The target was CCR4-NOT transcription complex subunit 6-like, from Arthropoda.

Target sequence: MSRNHKDKYENSNPRRTHSFMSTEDANSGKKSYWPELEITGSIRNLSPNLWQLTHLTALYLNDNSLQRIPPEIGRLVNLRALDLSSNKLRSLPAELGDLIYLRELLLNQNYLRVLPYELGKLFQLQVLGLQGNPLSKEVMALYGEPAGTNKLLTYMLDNLQVRDNEYV

Starting minibinder sequence: MARRIRIVEAEYEGITDAEASRLARDLVSQDEFDRDPDGTLYVHARFVGPEGEVVRLVIRPATPEEAAQ

The two are predicted to dock like this:
Amino acid sequence: MSRNHKDKYENSNPRRTHSFMSTEDANSGKKSYWPELEITGSIRNLSPNLWQLTHLTALYLNDNSLQRIPPEIGRLVNLRALDLSSNKLRSLPAELGDLIYLRELLLNQNYLRVLPYELGKLFQLQVLGLQGNPLSKEVMALYGEPAGTNKLLTYMLDNLQVRDNEYV
Amino acid sequence: MARRIRIVEAEYEGITDAEASRLARDLVSQDEFDRDPDGTLYVHARFVGPEGEVVRLVIRPATPEEAAQ
Repeated sequence: MSRNHKDKYENSNPRRTHSFMSTEDANSGKKSYWPELEITGSIRNLSPNLWQLTHLTALYLNDNSLQRIPPEIGRLVNLRALDLSSNKLRSLPAELGDLIYLRELLLNQNYLRVLPYELGKLFQLQVLGLQGNPLSKEVMALYGEPAGTNKLLTYMLDNLQVRDNEYV
Repeated sequence: MARRIRIVEAEYEGITDAEASRLARDLVSQDEFDRDPDGTLYVHARFVGPEGEVVRLVIRPATPEEAAQ
């Protein structure tokens, strides 16, 4: 959208504004639809209800204190951008691999030691941020090569397929 | 609705007070506020709507005056 969305908010200080939602929509309890959501505040725990906002296309949870992302993240099937950077994550749910429209996944500055192989399913992913995690030297070396994101996704997908072929 | 729920103080357009309260409960668990007895936790949520509507919520503990309402 714009280069800086926050600038538009600094000039807005309405103590009282009229609702733009129609009276009929408000009376029916109709839920408003917003494709983009950013949450800040050093949050450690999110409401379980967040994962029911299946219309989201962008979710920015960076710079909080999240320790886990539940499997229900996989319900947000319309996400194209997910920023989880600068949290306290030690693991990721395999269900991130269900977010097949994801184009940007930022995981920088967490405590991740491993990545789920299911990330290899994210064939539309253009940006993967992994810096600042205690991932293995093998993973980080592959990630750091030219076209490293694609190579790493291919590596993860290959290992996922080997795992699946070992079970009958 | 006069339980331990924090008061939503919001700078918003295009939603009702009832919907703003629901959005606040959909974002942050009450446990976050329960672990903040000094009332220092401020949560900022920013939604961008399909027609460019912008909703900004600030979720914080109620002041003693607000809690008396």

All structures and binding effects here were computed, so experiments might show something different.

## Mutant 1: E13->D and V54->L

Binder loop residue E13 rested against target T17, while V54 in strand 3 grazed target Y9. For this mutant, the predicted strength of binding shrank. The binder could not be placed reliably on the target, and neither replacement could be blamed alone. The starting design remained the baseline.

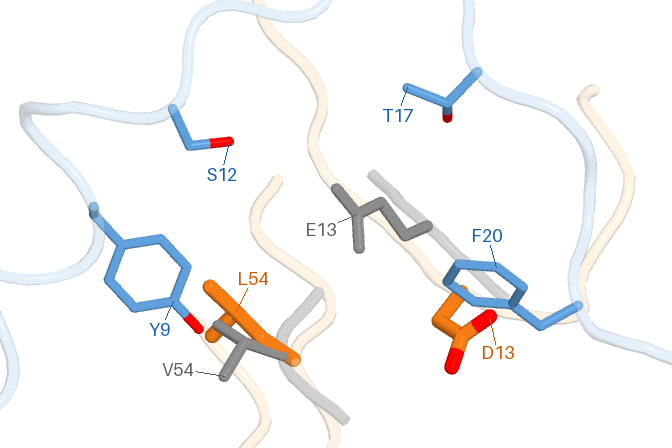
E13->D and V54->L are laid onto the earlier pose, with old side chains gray, new ones orange, and target Y9, S12, T17 and F20 blue. Here and below, any dashes link polar atoms that lie close in one sampled model; the discussion ignores those that don't recur across predictions.

## Mutant 2: R46->N

R46, in binder strand 2, shared a backbone hydrogen bond with target E38. If tested, R46->N would be expected to come out behind the baseline. No dependable binding arrangement emerged. Asparagine favors strands less than arginine does and lacks a charge to complement target E38, and either difference may have mattered.

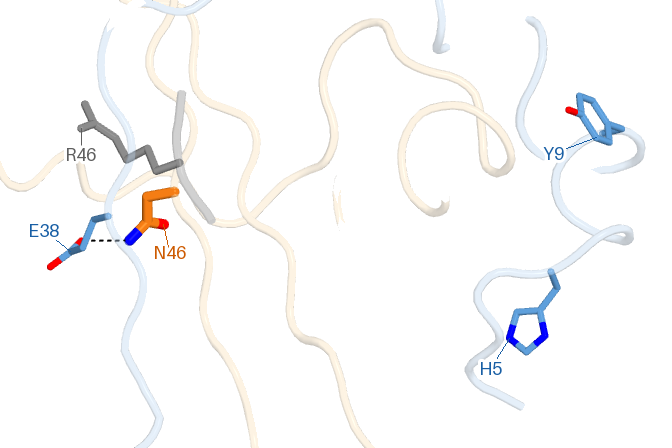
R46->N is shown with target H5, Y9 and E38.

## Mutant 3: H44->F

On the same binder strand, H44 paired its backbone with that of target T40. When H44->F was introduced, the modelled complex was about as tight as before, and the replacement was not kept. The backbone bond survived, which probably explained the tolerance. Binder G14 and I15 gained contacts with target F20, to no evident benefit.

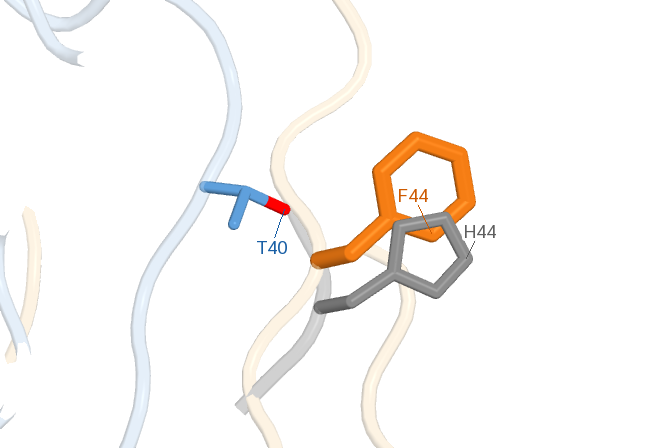
H44->F is shown beside target T40.

## Mutant 4: S29->Y and V43->N

Binder loop residue S29 brushed target N45, L46 and S47, and V43 in strand 2 packed against target I43. In the predictions, the pair appeared to compromise binding, and the binder's placement became uncertain. Polar asparagine may have been a poor partner for isoleucine, though the bulky tyrosine could also have contributed.

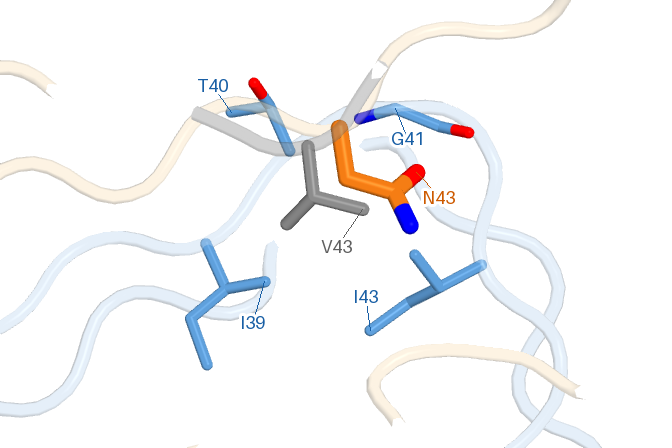
V43->N is shown with target I39, T40, G41 and I43.

## Mutant 5: R25->A

R25, in binder helix 1, hydrogen-bonded through its backbone to target S47. The mutant's predicted grip neither tightened nor loosened, so arginine stayed. Alanine made no lasting contact. As the binder shifted, its V28 met target I43, perhaps offsetting the loss of its D26 backbone bond to target L50 and its E32 packing against target N45.

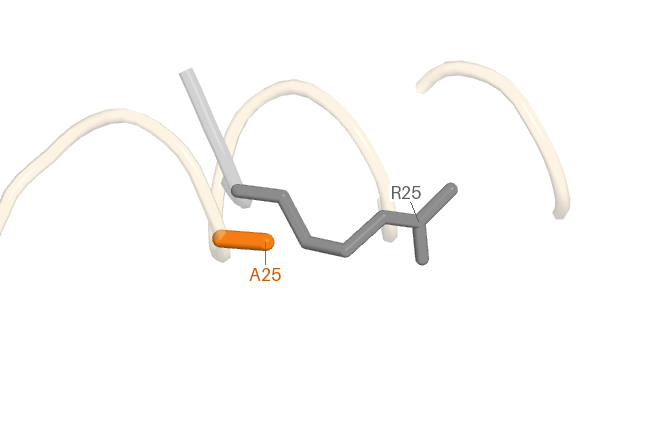
R25->A is shown with no target residue near enough to draw.

## Mutant 6: R6->V

R6, in binder strand 1, had no consistent contact with the target. For the R6->V mutant, the computed strength of binding grew greatly, and it became the baseline.

Valine had no consistent contact either, but the binder moved. Its R35 no longer lay near the like-charged target R44, and its E32 stopped packing against target N45. Valine suits strands and may have steadied the fold, but the contacts alone did not explain so large a gain.

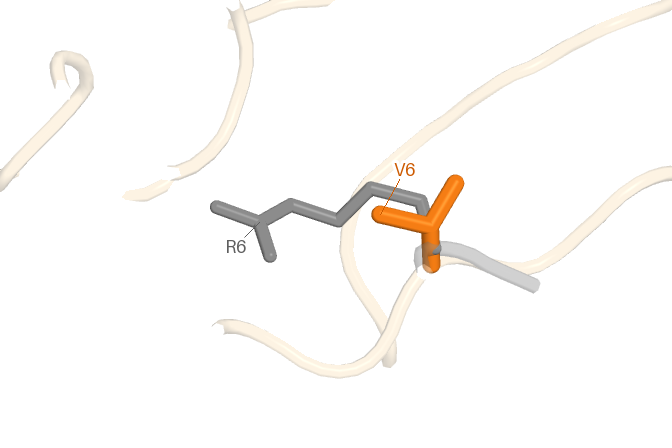
R6->V is shown with the old binder laid onto the new pose and no target residue in range.

## Mutant 7: F47->L and R56->L

F47, in binder strand 2, lay against target W34 and L37, while R56 in strand 3 had no regular target partner. This mutant was predicted to finish behind the baseline. L47 touched the same residues, but a shift returned binder R35 to the vicinity of target R44 and parted binder E53 from target F20. Leucine may have filled the hydrophobic patch less well, although its effect was not isolated.

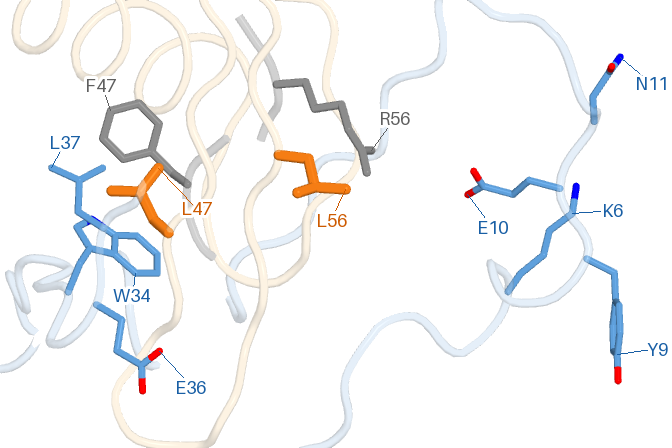
F47->L and R56->L are shown with target residues including W34, E36 and L37.

## Mutant 8: Y12->G

Binder loop residue Y12 hydrogen-bonded to the backbone of target H18 and F20 and packed along target H18, S19 and F20. When Y12->G was introduced, the predicted complex was tighter, and this mutant became the baseline.

Glycine only skimmed target R16 and H18. In the shifted pose, binder E32 gave up its packing and hydrogen bond with target R44 and packed against target N45. Removing a well-connected ring may have let the loop settle more comfortably beside this target strand.

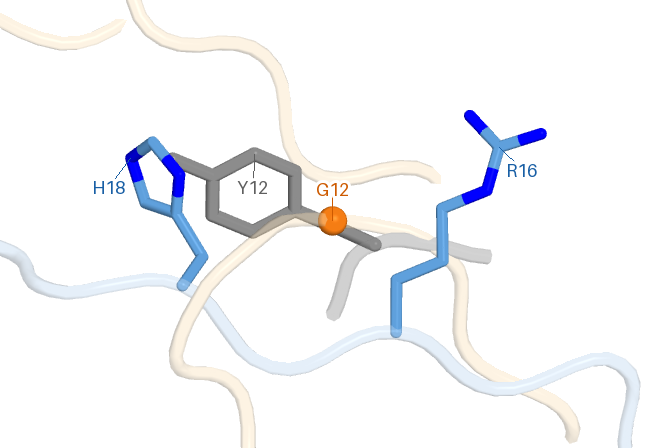
Y12->G is shown near target R16 and H18, with the old binder laid onto the new pose.

## Mutant 9: E65->D

E65, in binder helix 3, made no sustained target contact. By the calculations, E65->D appeared to be neutral, and it was not carried forward. The pose shifted, but aspartate found no partner either, consistent with a conservative change outside the interface.

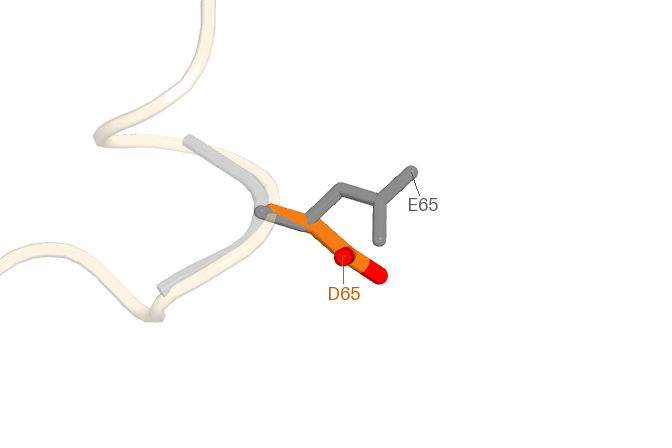
E65->D is shown with the old binder laid onto the new pose and no target residue nearby.

## Mutant 10: D26->L

D26, in binder helix 1, leaned on target N49 and shared a backbone bond with target L50. The modelled grip was neither tighter nor looser, leaving the baseline unchanged. With the binder repositioned, leucine kept the backbone bond and packed against target L53 instead, apparently an even trade.

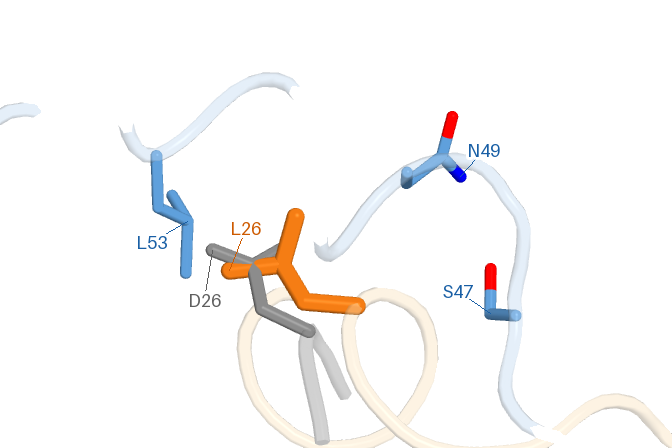
D26->L is shown with target S47, N49 and L53.

## Mutant 11: E13->N

In this baseline, binder E13 only grazed target H18 and F20. For the E13->N mutant, the predicted strength of binding persisted, and glutamate was retained. A shift brought binder N13 against target W34 and binder D26 against target L53. The negative charge at position 13 seemed dispensable here.

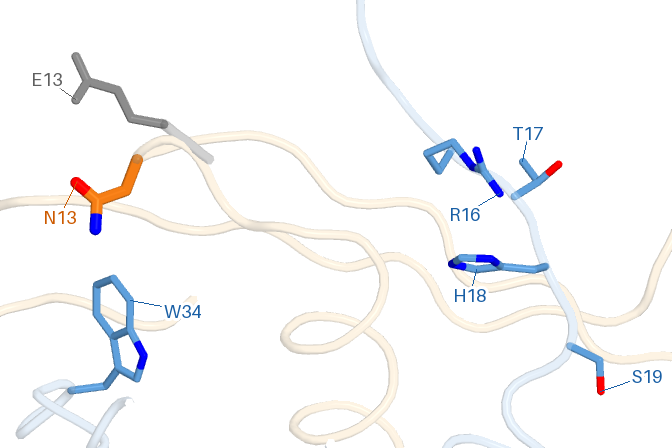
E13->N is shown with target R16, T17, H18, S19 and W34.

## Mutant 12: E32->Q

E32, in binder helix 2, both hydrogen-bonded to and packed against target N45. If tested, E32->Q would be expected to fall far behind the baseline.

Glutamine instead met target I43 and the backbone of target R44, and the altered pose put binder R35 near that arginine. Since glutamine is similar in size but neutral, the charge probably mattered, perhaps by strengthening the bond to target N45 or tempering repulsion between the arginines.

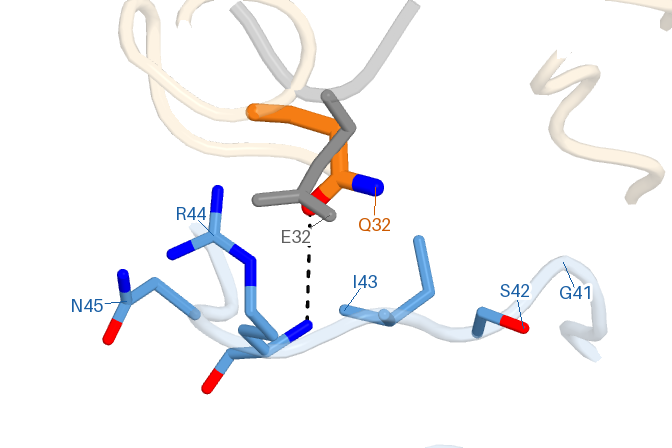
E32->Q is shown with target residues including I43, R44 and N45.

## Mutant 13: D17->P and Y42->E

D17, in binder helix 1, lightly touched target R15, and binder loop residue Y42 brushed target T40 and G41. With both replacements introduced, the computed complex was tighter, and both entered the baseline.

Proline packed against target T17 and made a backbone hydrogen bond to target S19, while E42 stayed peripheral. The binder shifted so that its I5 and I7 met target F20 and H18, and its V6 backbone paired with target M21. Proline's rigidity may have helped align these segments, but the credit could not be divided between the replacements.

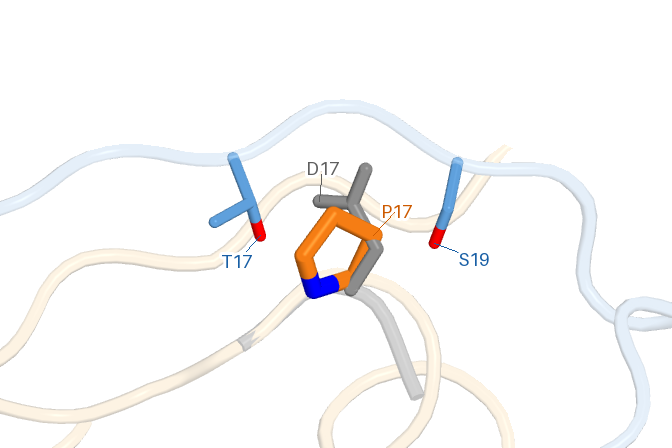
D17->P is shown beside target T17 and S19, with the old binder laid onto the new pose.

## Mutant 14: A10->G and E32->K

A10, in binder strand 1, paired with the backbone of target T17, and binder E32 still engaged target N45. In the modelling, these replacements appeared to compromise binding severely, and no trustworthy placement was found. Harm from reversing the charge would fit the E32->Q result, though glycine could also have loosened the strand.

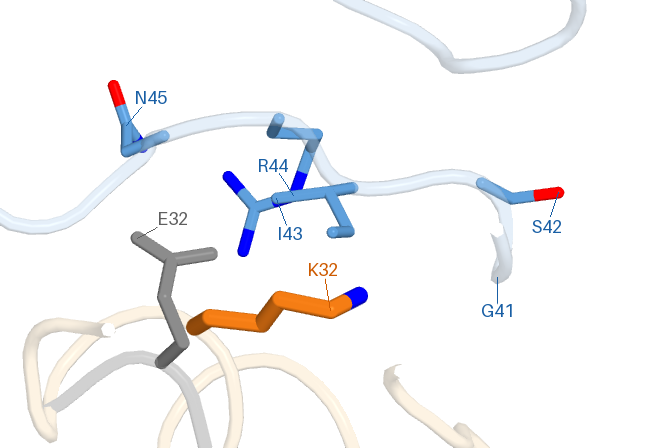
E32->K is laid onto the earlier pose, near target residues including I43, R44 and N45.

## Mutant 15: E11->D and A18->Y

E11, in binder strand 1, packed and formed a salt bridge with target R16, while A18 in helix 1 touched target D25. The mutant's predicted grip loosened. Neither new residue held a contact, and binder I5 and V6 slipped away from target F20 and M21. Aspartate may have been too short, tyrosine too large, or both.

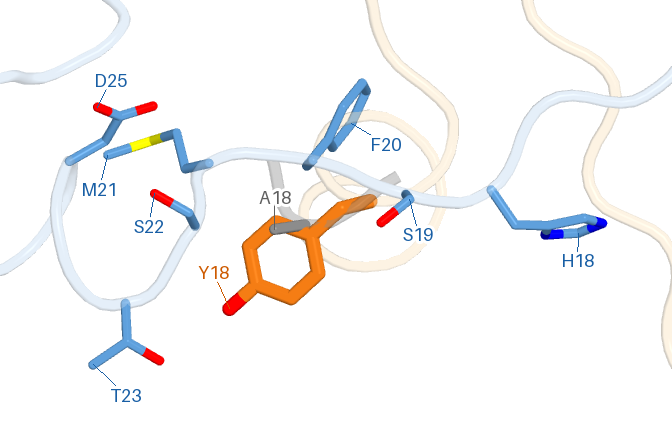
A18->Y is shown with target residues including S19, M21, T23 and D25.

## Mutant 16: V43->Q

Binder V43 sat against target I43. For the V43->Q mutant, the modelled strength of binding declined. Glutamine reached both target I39 and I43, and binder D26 and E32 gained contacts, but the shift detached binder I5 and V6 from target F20 and M21. Together with mutant 4, this suggested that the hydrophobic site preferred valine to a polar amide.

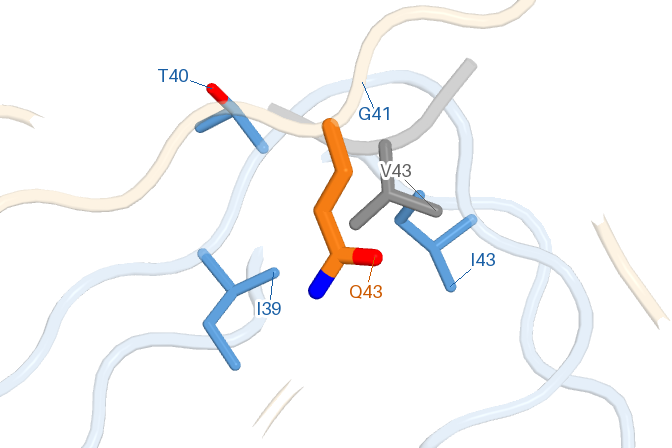
V43->Q is shown with target I39, T40, G41 and I43.

## Mutant 17: A20->H

A20, in binder helix 1, made glancing contact with target T17 and S19. In a test, A20->H would be expected to trail the baseline. Histidine found no stable partner, and binder I5 and V6 again lost target F20 and M21. The ring may have needed more room than the baseline pose allowed.

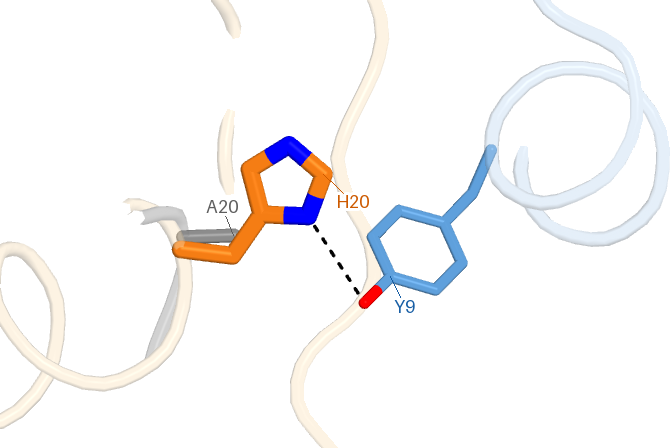
A20->H is shown near target Y9, with the old binder laid onto the new pose.

## Mutant 18: I59->W

I59, in binder strand 3, only just reached target M21. According to the prediction, I59->W appeared to compromise binding greatly. Tryptophan held no target contact. Binder D26 and E32 gained contacts in the shifted pose, but binder I5 and V6 lost theirs with target F20 and M21. The large ring may have disturbed the binder's own packing, though the contacts did not explain the size of the loss.

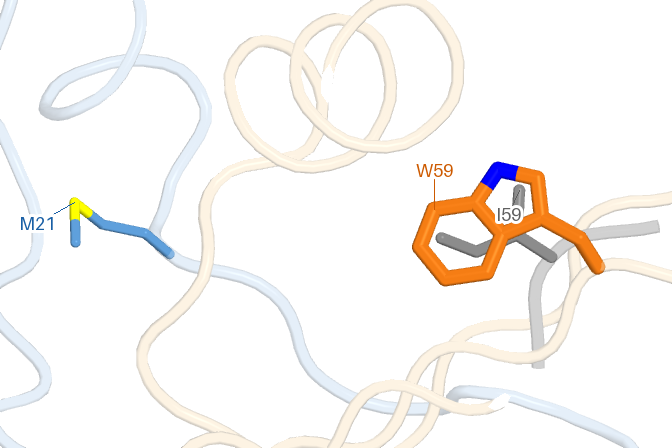
I59->W is shown near target M21.

## What the predictions favored

The best design was mutant 13, which carried R6->V, Y12->G, D17->P and Y42->E. It was predicted to bind far better than the start, with a confidently modelled interface.

Final sequence: MARRIVIVEAEGEGITPAEASRLARDLVSQDEFDRDPDGTLEVHARFVGPEGEVVRLVIRPATPEEAAQ

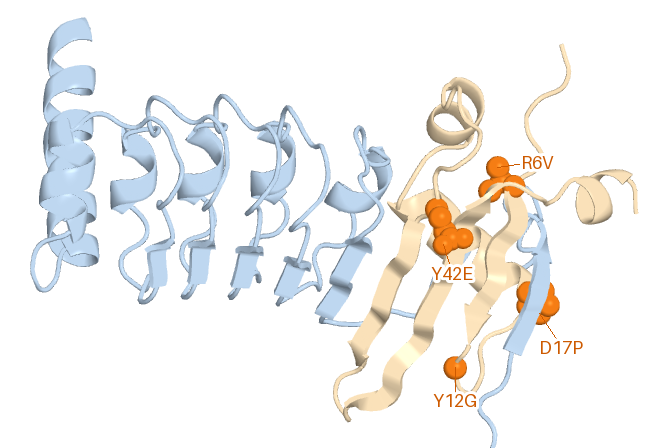
The final complex is shown with the target pale blue, the binder pale orange, and side chains that differ from the start as orange spheres.

The predictions favored a binder that paired its backbone with two stretches of the target. Binder V6, V8, A10 and G12 ran along target M21, S19, T17 and R15, while binder H44, R46 and V48 paired with target T40, E38 and E36. Valine at binder position 6 and glycine at 12 each helped as single replacements, whereas P17 and E42 were supported only as a pair.

Around that pairing, the favored design matched hydrophobic surfaces. Binder I5 and I7 covered target F20, binder L23, L27 and F47 covered the patch of target W34, L37 and I39, and binder V43 met target I43. The clearest polar preference was for glutamate at binder position 32, beside target N45. Binder E11, R22 and R46 added salt bridges to target R16, D25 and E38.

The predictions argued against removing the charge of binder E32, placing amides at positions 43 or 46, or putting rings at 20 or 59. Single replacements at binder positions 13, 25, 26, 44 and 65 were tolerated without gain. Extra contacts alone were a poor guide, since some weaker mutants gained them while losing their hold on target F20 and M21, a hold that the predictions favored keeping.